# Nanobody variants against an Actinoplanes anti-sigma factor antagonist

The target, an anti-sigma factor antagonist from Actinoplanes: MIGVRNDVAVVTPSHDLDAAASELLREALADAVRDHRHVIVDMHAAPTIDSAGLSLLVRAYNDAKARGGTLSLAAPSRYVVTVLHTMKLHQIFAVYPDVDAALLVRQLETETSASAGPIQ

The starting binder, a nanobody (VHH): QVQLVETGGGLVQPGGSLRLSCTASGFTIDDYHMNWVRQAPGKGLEWLSLIDAGDDFASYADSVKGRFTISRDNAKNTLYLQMNSLQPDDTAVYFCARQRPTYSGSVSVKHLHWGQGTQVTVSS

Predicted starting complex, target first:
Amino acid sequence: MIGVRNDVAVVTPSHDLDAAASELLREALADAVRDHRHVIVDMHAAPTIDSAGLSLLVRAYNDAKARGGTLSLAAPSRYVVTVLHTMKLHQIFAVYPDVDAALLVRQLETETSASAGPIQ
Amino acid sequence: QVQLVETGGGLVQPGGSLRLSCTASGFTIDDYHMNWVRQAPGKGLEWLSLIDAGDDFASYADSVKGRFTISRDNAKNTLYLQMNSLQPDDTAVYFCARQRPTYSGSVSVKHLHWGQGTQVTVSS
């Protein structure tokens, strides 16, 4: 499922990121990265991930980066965080505790490109 | 009344370390996502780090990963930022900011509660 907030796509997998879910999710991620500069994958409903799911995220990240955009993860389970660390991907993905945190970071970076001063 | 007061800034030589503190009053710090953000001279805001409400999960910007560590002491209601290997381009005013931890999909920088900031200057 893709939602859009301030030209940021939020992709929300409804199930664990495994081979069974991969084809539909792959299309959603590809579409999100193609159509939006910034993509957030909301993992609150996907507590586990296997190698197929991880490959999808890495591919989407690389595609976003190649287009000058970003891909970040929101609300990963402790298990998913552990997998990212074990695979040495924790340094590649920006990871946030929820979607609002990820959106806030995008909003701060957008406003910093316009002018200075957080306190008005 | 919600207040956030940053302390611990100062002048430090390149390669040095500082620990910033953000003391909160009017709310329980563990109930919120807490952020560090900085503003270098003549530049906009740069988000640095966040610690999750209710647990020790932390996120970092690429520019500070491995050098900065966010932490919190709930007994003192205080947020910390340990900054190591400081370089001149880390010179900035550093702010803490409180963020509500609920998903709403409609968040604005204007709705954060901000501290007044503490100056960090890295110069030889």
């Amino acid at each position: 499922m893709i939602g859009v907030r301030n030209d940021v796509a939020v992709v929300t997998p409804s199930h664990d990121l495994d081979a069974a879910a991969s084809e539909l999710l792959r299309e959603a991620l590809a579409d999100a990265v193609r159509d939006h500069r910034h993509v957030i994958v909301d993992m609150h409903a996907a507590p586990t991930i296997d190698s197929a799911g991880l490959s999808l995220l890495v591919r989407a990240y690389n595609d976003a980066k190649a287009r000058g955009g970003t891909l970040s993860l929101a609300a990963p389970s402790r298990y998913v965080v552990t997998v990212l660390h074990t695979m040495k991907l924790h340094q590649i993905f920006a990871v946030y505790p929820d979607v609002d945190a990820a959106l806030l970071v995008r909003q701060l970076e957008t406003e910093t490109s316009a002018s200075a001063g957080p306190i008005q | 009344q919600v207040q956030l007061v940053e302390t611990g800034g100062g002048l430090v030589q390149p390669g040095g370390s500082l620990r910033l503190s953000c003391t909160a009053s009017g709310f329980t710090i563990d109930d919120y996502h807490m952020n560090w953000v900085r503003q270098a001279p003549g530049k906009g805001l740069e988000w640095l780090s966040l610690i999750d409400a209710g647990d020790d999960f932390a996120s970092y910007a690429d520019s500070v990963k491995g050098r900065f560590t966010i932490s919190r002491d709930n007994a003192k209601n205080t947020l910390y930022l340990q900054m190591n290997s400081l370089q001149p381009d880390d010179t900035a005013v550093y702010f803490c900011a409180r963020q509500r931890p609920t998903y709403s999909g409609s968040v604005s920088v204007k709705h954060l509660h901000w501290g007044q900031g503490t100056q960090v200057t890295v110069s030889s």

The site lies mostly toward the target's C-terminus. It takes in a loop from V95 to D98, a helix from V99 to L108 and the tail beyond, along with R5, N6, D42 and H44 from earlier in the chain. Both chains are numbered sequentially, so the nanobody follows no antibody numbering scheme.

All structures here, and all verdicts on whether binding rises, falls or holds, are computed rather than measured. Each variant makes one swap in the best design so far, which at first is the starting nanobody.

1. What does V107I do in CDR3, the binder's third antigen-binding loop? The starting design cannot be placed reliably on the target, so the valine's partners are unknown. Predicted binding is weaker. Isoleucine adds one carbon to a branched side chain, but the variant's placement is just as uncertain, and no contact explains the loss.

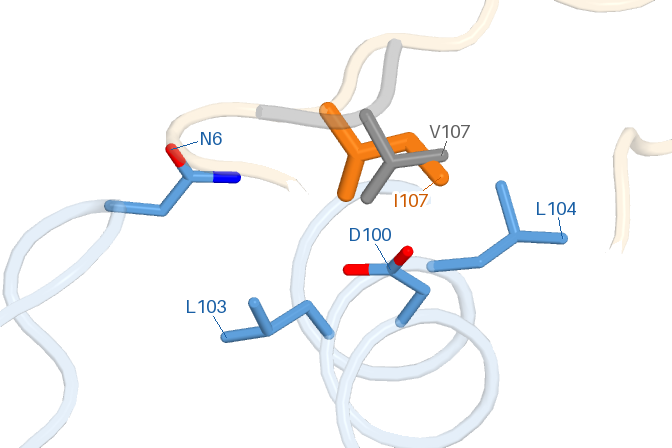
V107I is shown with the old side chain in gray, the new one in orange, and target residues N6, D100, L103 and L104 in blue. Dashes in these pictures mark polar contacts in a single prediction; the discussion ignores those that don't recur across predictions.

2. How does Y103D fare, putting a short acid in place of a CDR3 aromatic ring with no known contacts? The predicted effect is negative. The binder still has no dependable position, so the cost could come from either the lost ring or the added charge.

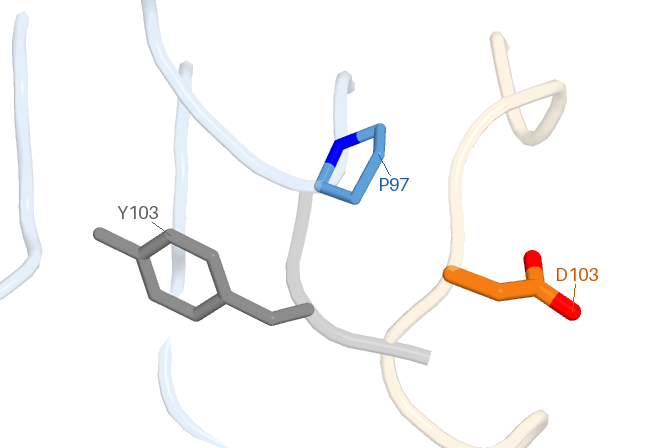
Y103D is shown near target P97, with the old binder laid onto the new pose.

3. What if G105Q gives a polar side chain to a CDR3 glycine, whose surroundings are also unknown? Predicted binding is weaker than for the start, and no clear pose emerges. Glycine allows backbone shapes that other residues resist, and the loop may need that freedom here.

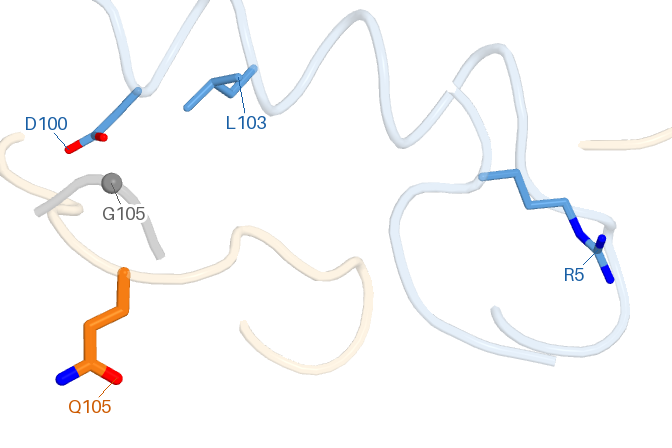
G105Q is shown with target R5, D100 and L103.

4. Does a long, positive side chain suit the binder in S108R? The small CDR3 serine it replaces has no established partner. The swap has a negative predicted effect. With the variant's docking also unresolved, bulk and charge cannot be told apart as causes.

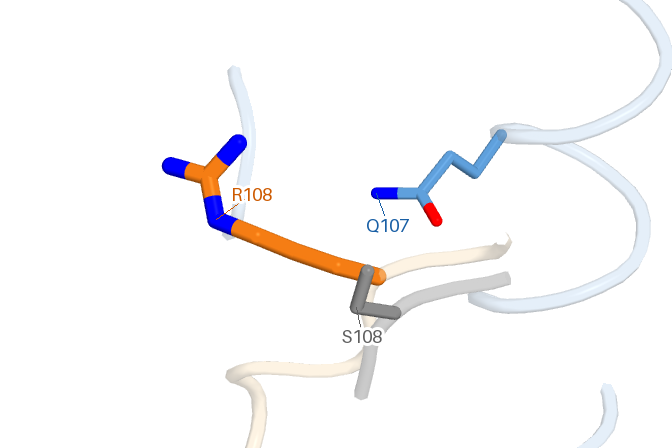
S108R is shown beside target Q107.

5. What follows when V109G strips the side chain from a CDR3 valine of unknown contacts? Predicted binding comes out weaker. A loss of hydrophobic surface or a looser loop could be responsible, though there is no trustworthy structure to check either idea against.

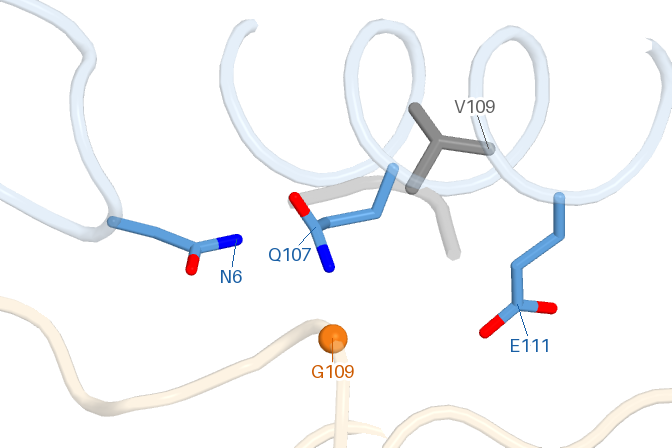
V109G is shown with target N6, Q107 and E111, the old binder overlaid on the new pose.

6. How does the binder respond to Y103P, which trades the same unplaced CDR3 tyrosine for a rigid proline? The predicted effect is negative, and the pose stays uncertain. Proline and aspartate are both much shorter than tyrosine, so reach may matter at this position.

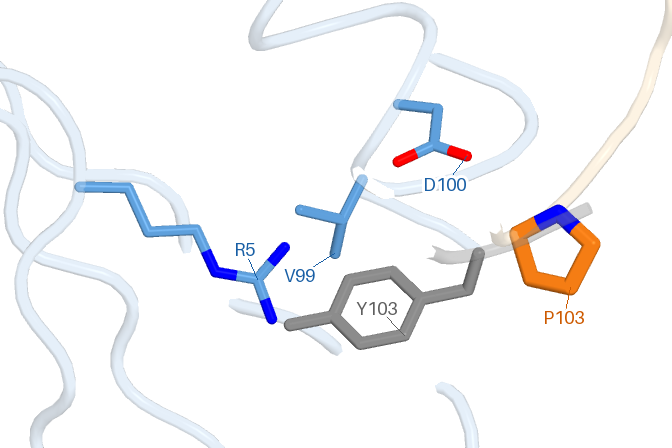
Y103P is shown with target R5, V99 and D100.

7. What happens next door with T102G, which removes the branched side chain of a CDR3 threonine with no assignable contacts? Predicted binding is far stronger, and this variant becomes the best design so far. The binder now takes a definite pose, in which its G102 backbone hydrogen bonds to target D98. Glycine probably lets the loop bend or approach the target in a way that threonine hinders.

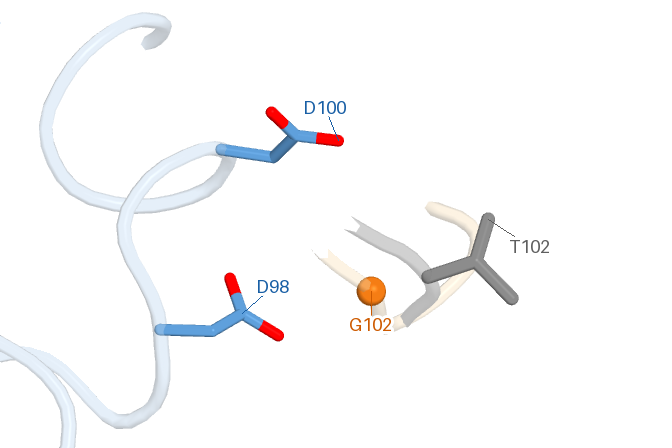
T102G is shown with target D98 and D100.

8. With T102G carried forward, what does S104K do? This CDR3 serine hydrogen bonds to target D100 through both its side chain and its backbone. The predicted effect is negative. Lysine only grazes target R5, and the neighboring backbone bonds shift: binder G102 moves from target D98 to D100, binder G105 moves from target D100 to R5, and binder V107 gains a bond to target N6. A lysine might seem a natural partner for an aspartate, but the short serine apparently fits this one better.

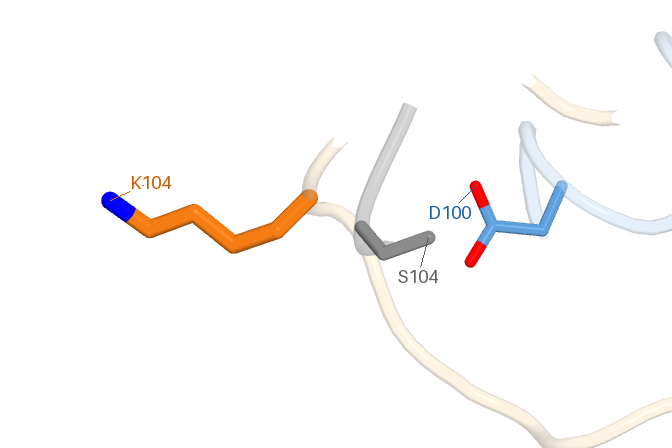
S104K is shown beside target D100.

9. Can glutamine stand in for histidine in H33Q? The CDR1 histidine rests against target P97 and hydrogen bonds to target D98. Predicted binding is far weaker, and the binder can no longer be placed with confidence. Glutamine can also form hydrogen bonds, which suggests that the ring's shape and its fit against the proline matter too.

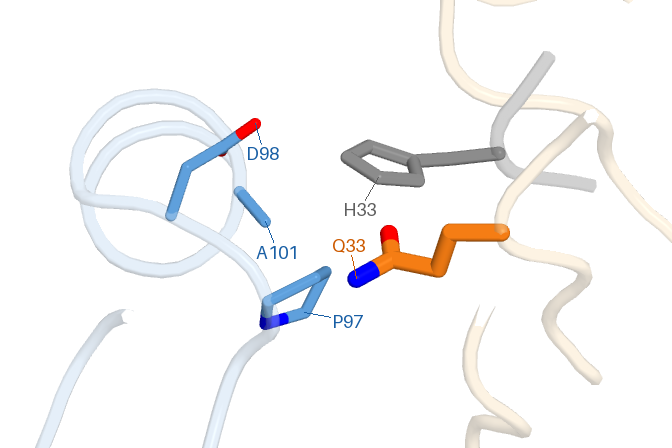
H33Q is shown with target P97, D98 and A101.

10. What comes of making a CDR3 glutamine hydrophobic with Q99L? Binder Q99 hydrogen bonds to the backbone of target D100 and leans on target L104. The predicted effect is strongly negative, and no reliable pose remains. Leucine could in principle pack against another leucine, but its side chain cannot hydrogen bond, which is the likely cost.

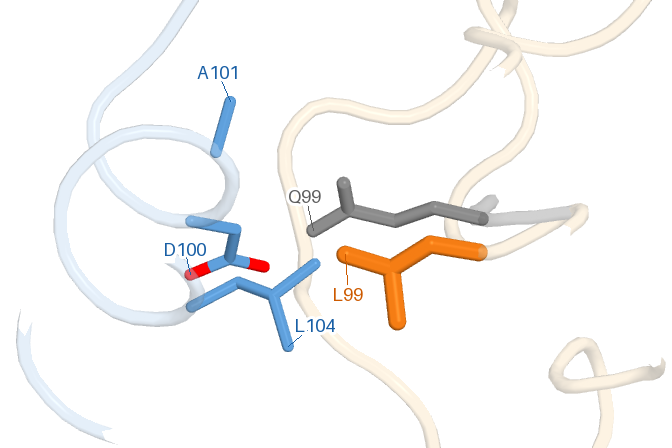
Q99L is laid onto the earlier design's pose, with target D100, A101 and L104.

11. How much does one hydroxyl group matter in F57Y? The CDR2 phenylalanine lies against target V81, V95 and Y96. Predicted binding turns out far weaker. The variant has no settled position from which to read contacts, but the hydroxyl may crowd this hydrophobic patch or be buried there without a partner.

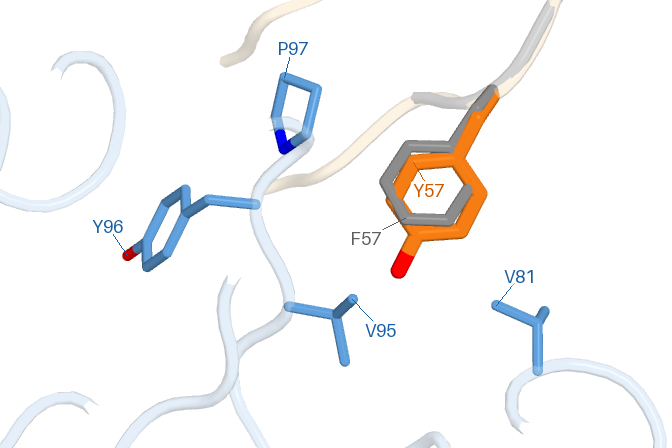
F57Y is laid onto the earlier design's pose, with target V81, V95, Y96 and P97.

12. What does a positive charge bring in Y103R? In the best design so far, this CDR3 tyrosine sits against target R5 and V99. The predicted effect is positive, and the swap is kept alongside T102G. Arginine retains the contact with target V99, forms a salt bridge with target D42, and both touches and hydrogen bonds to target H44. Its long stem seems to take over the packing while its charged tip reaches new partners.

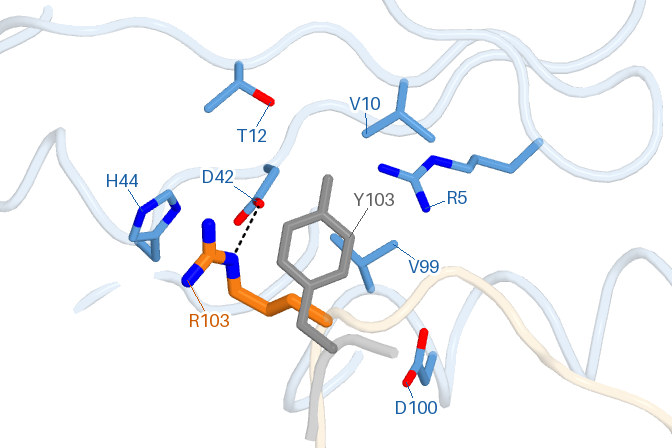
Y103R is shown with nearby target residues, including R5, D42, H44 and V99.

13. Does isoleucine behave differently from leucine when the swap is Q99I? The binder's glutamine still bonds to the target's D100 backbone and contacts its L104. Predicted binding is far weaker than for the best design so far, and the pose becomes uncertain. Two differently shaped hydrophobic residues now give the same result, pointing to the glutamine's amide as the important feature.

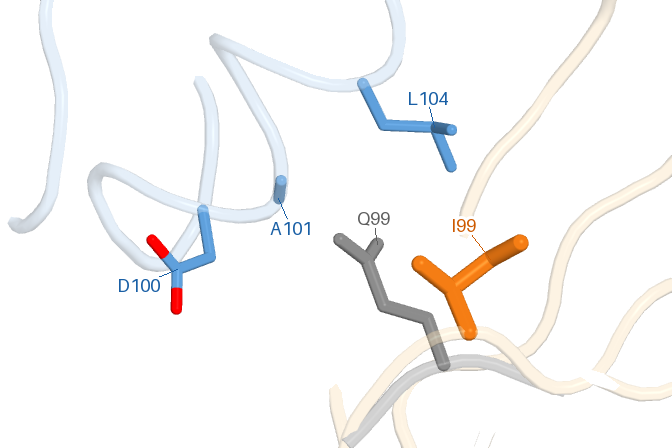
Q99I is laid onto the earlier design's pose, with target D100, A101 and L104.

14. What if R103D reverses the charge of the binder arginine that engages target D42, H44 and V99? The predicted effect is large and negative. Aspartate keeps none of those contacts and only brushes target D100. It is probably too short to fill the space, and the target's nearby acids may repel it.

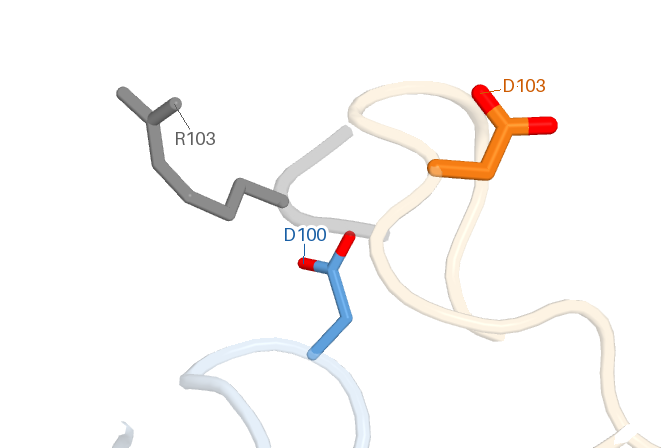
R103D is shown near target D100, with the old binder laid onto the new pose.

15. Can proline take a valine's place in V107P? The CDR3 valine nestles against target D100, L103 and L104, and its backbone hydrogen bonds to target Q107. Predicted binding is far weaker, with no dependable pose. Proline restricts the backbone and lacks an amide hydrogen, either of which could upset this arrangement. The earlier loss with isoleucine, though in the starting design, hints that side-chain size also counts.

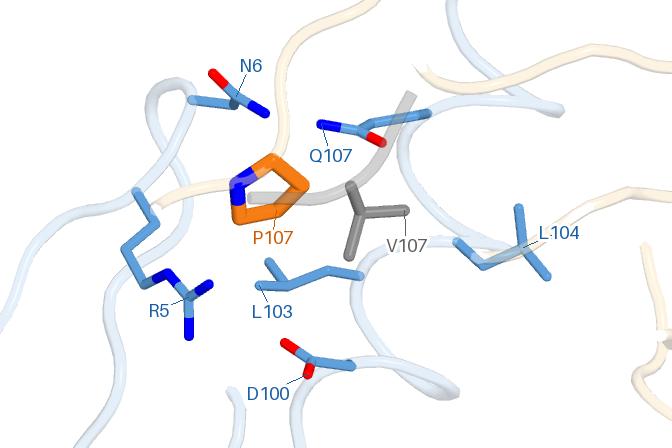
V107P is shown with target R5, N6, D100, L103, L104 and Q107.

16. What is the effect of removing a hydroxyl with S59A? The CDR2 serine hydrogen bonds to the backbone of target V95 and touches target Y96. Predicted binding is about the same, and the best design so far keeps its serine. Alanine still touches Y96 but loses the bond, while binder K110 and W114 lose contact with target I119 and P118, respectively. These interactions appear to contribute little.

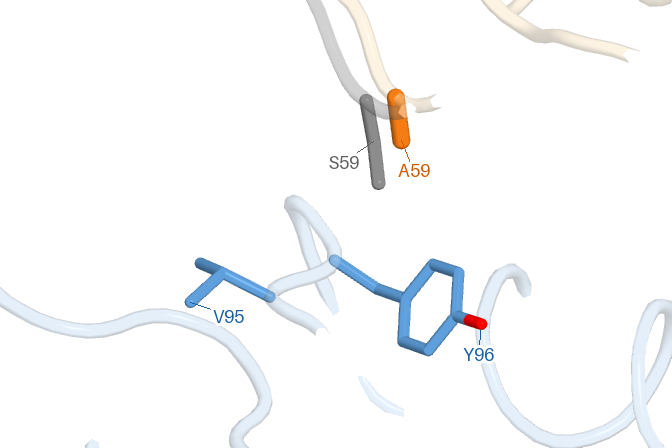
S59A is shown with target V95 and Y96.

17. How does a larger hydrophobic residue fare in L50F, where the CDR2 leucine meets target P97? The predicted effect is strongly negative. Phenylalanine touches both Y96 and P97 of the target, and binder R103 gains a backbone bond to target D100. However, binder H33 stops packing against target D98, binder W47 parts from target Y96, and binder S59 loses its bond to target V95. The ring probably wedges its neighbors away from the target.

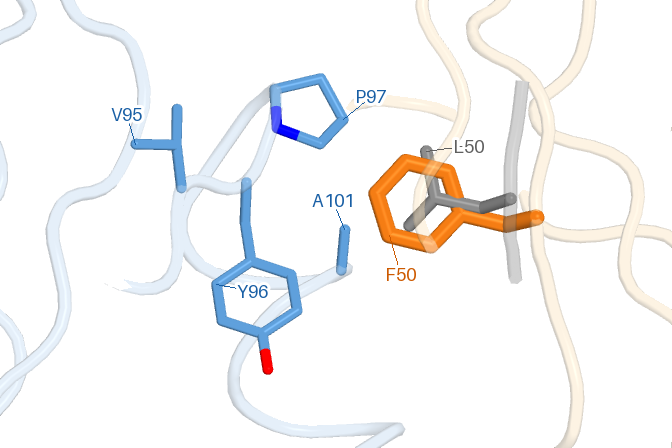
L50F is shown with target V95, Y96, P97 and A101.

The best design overall is T102G+Y103R. Its predicted binding is far stronger than that of the start, and its interface is modelled with moderate confidence.

Its sequence is: QVQLVETGGGLVQPGGSLRLSCTASGFTIDDYHMNWVRQAPGKGLEWLSLIDAGDDFASYADSVKGRFTISRDNAKNTLYLQMNSLQPDDTAVYFCARQRPGRSGSVSVKHLHWGQGTQVTVSS

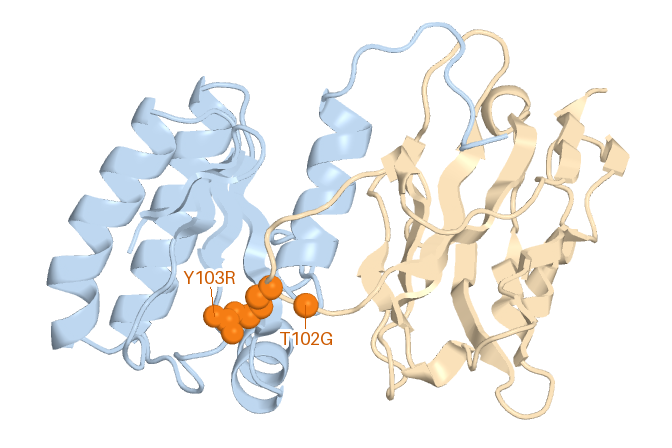
The whole complex is shown with the target in pale blue, the binder in pale orange and the T102G+Y103R positions as orange spheres.

What does this target want from a binder? The predictions favor a CDR3 that lies close against the start of the target helix. Glycine at binder position 102, serine at 104 and glycine at 105 form hydrogen bonds with target D98 and D100, largely through the backbone, and small residues seem to make that possible. Binder position 103 does best with arginine, which is long and positive enough to pair with target D42 while contacting H44 and V99. Along the helix, the predictions favor a hydrogen-bonding glutamine at binder position 99 and compact valines at 107 and 109.

Against the target's V95 to D98 loop, the predictions favor a close fit from binder histidine 33, leucine 50 and phenylalanine 57, while position 59 accepts serine or alanine. The binder's framework residues L45, W47, F95 and W114 add hydrophobic contacts, mainly with the target's helix and tail, but no swap tests them directly.

The changes to avoid, by these predictions, are long side chains at binder positions 104, 105 and 108, aspartate or proline at 103, proline at 107, hydrophobic replacements at 99, loss of the ring at 33, and extra bulk at 50 or 57.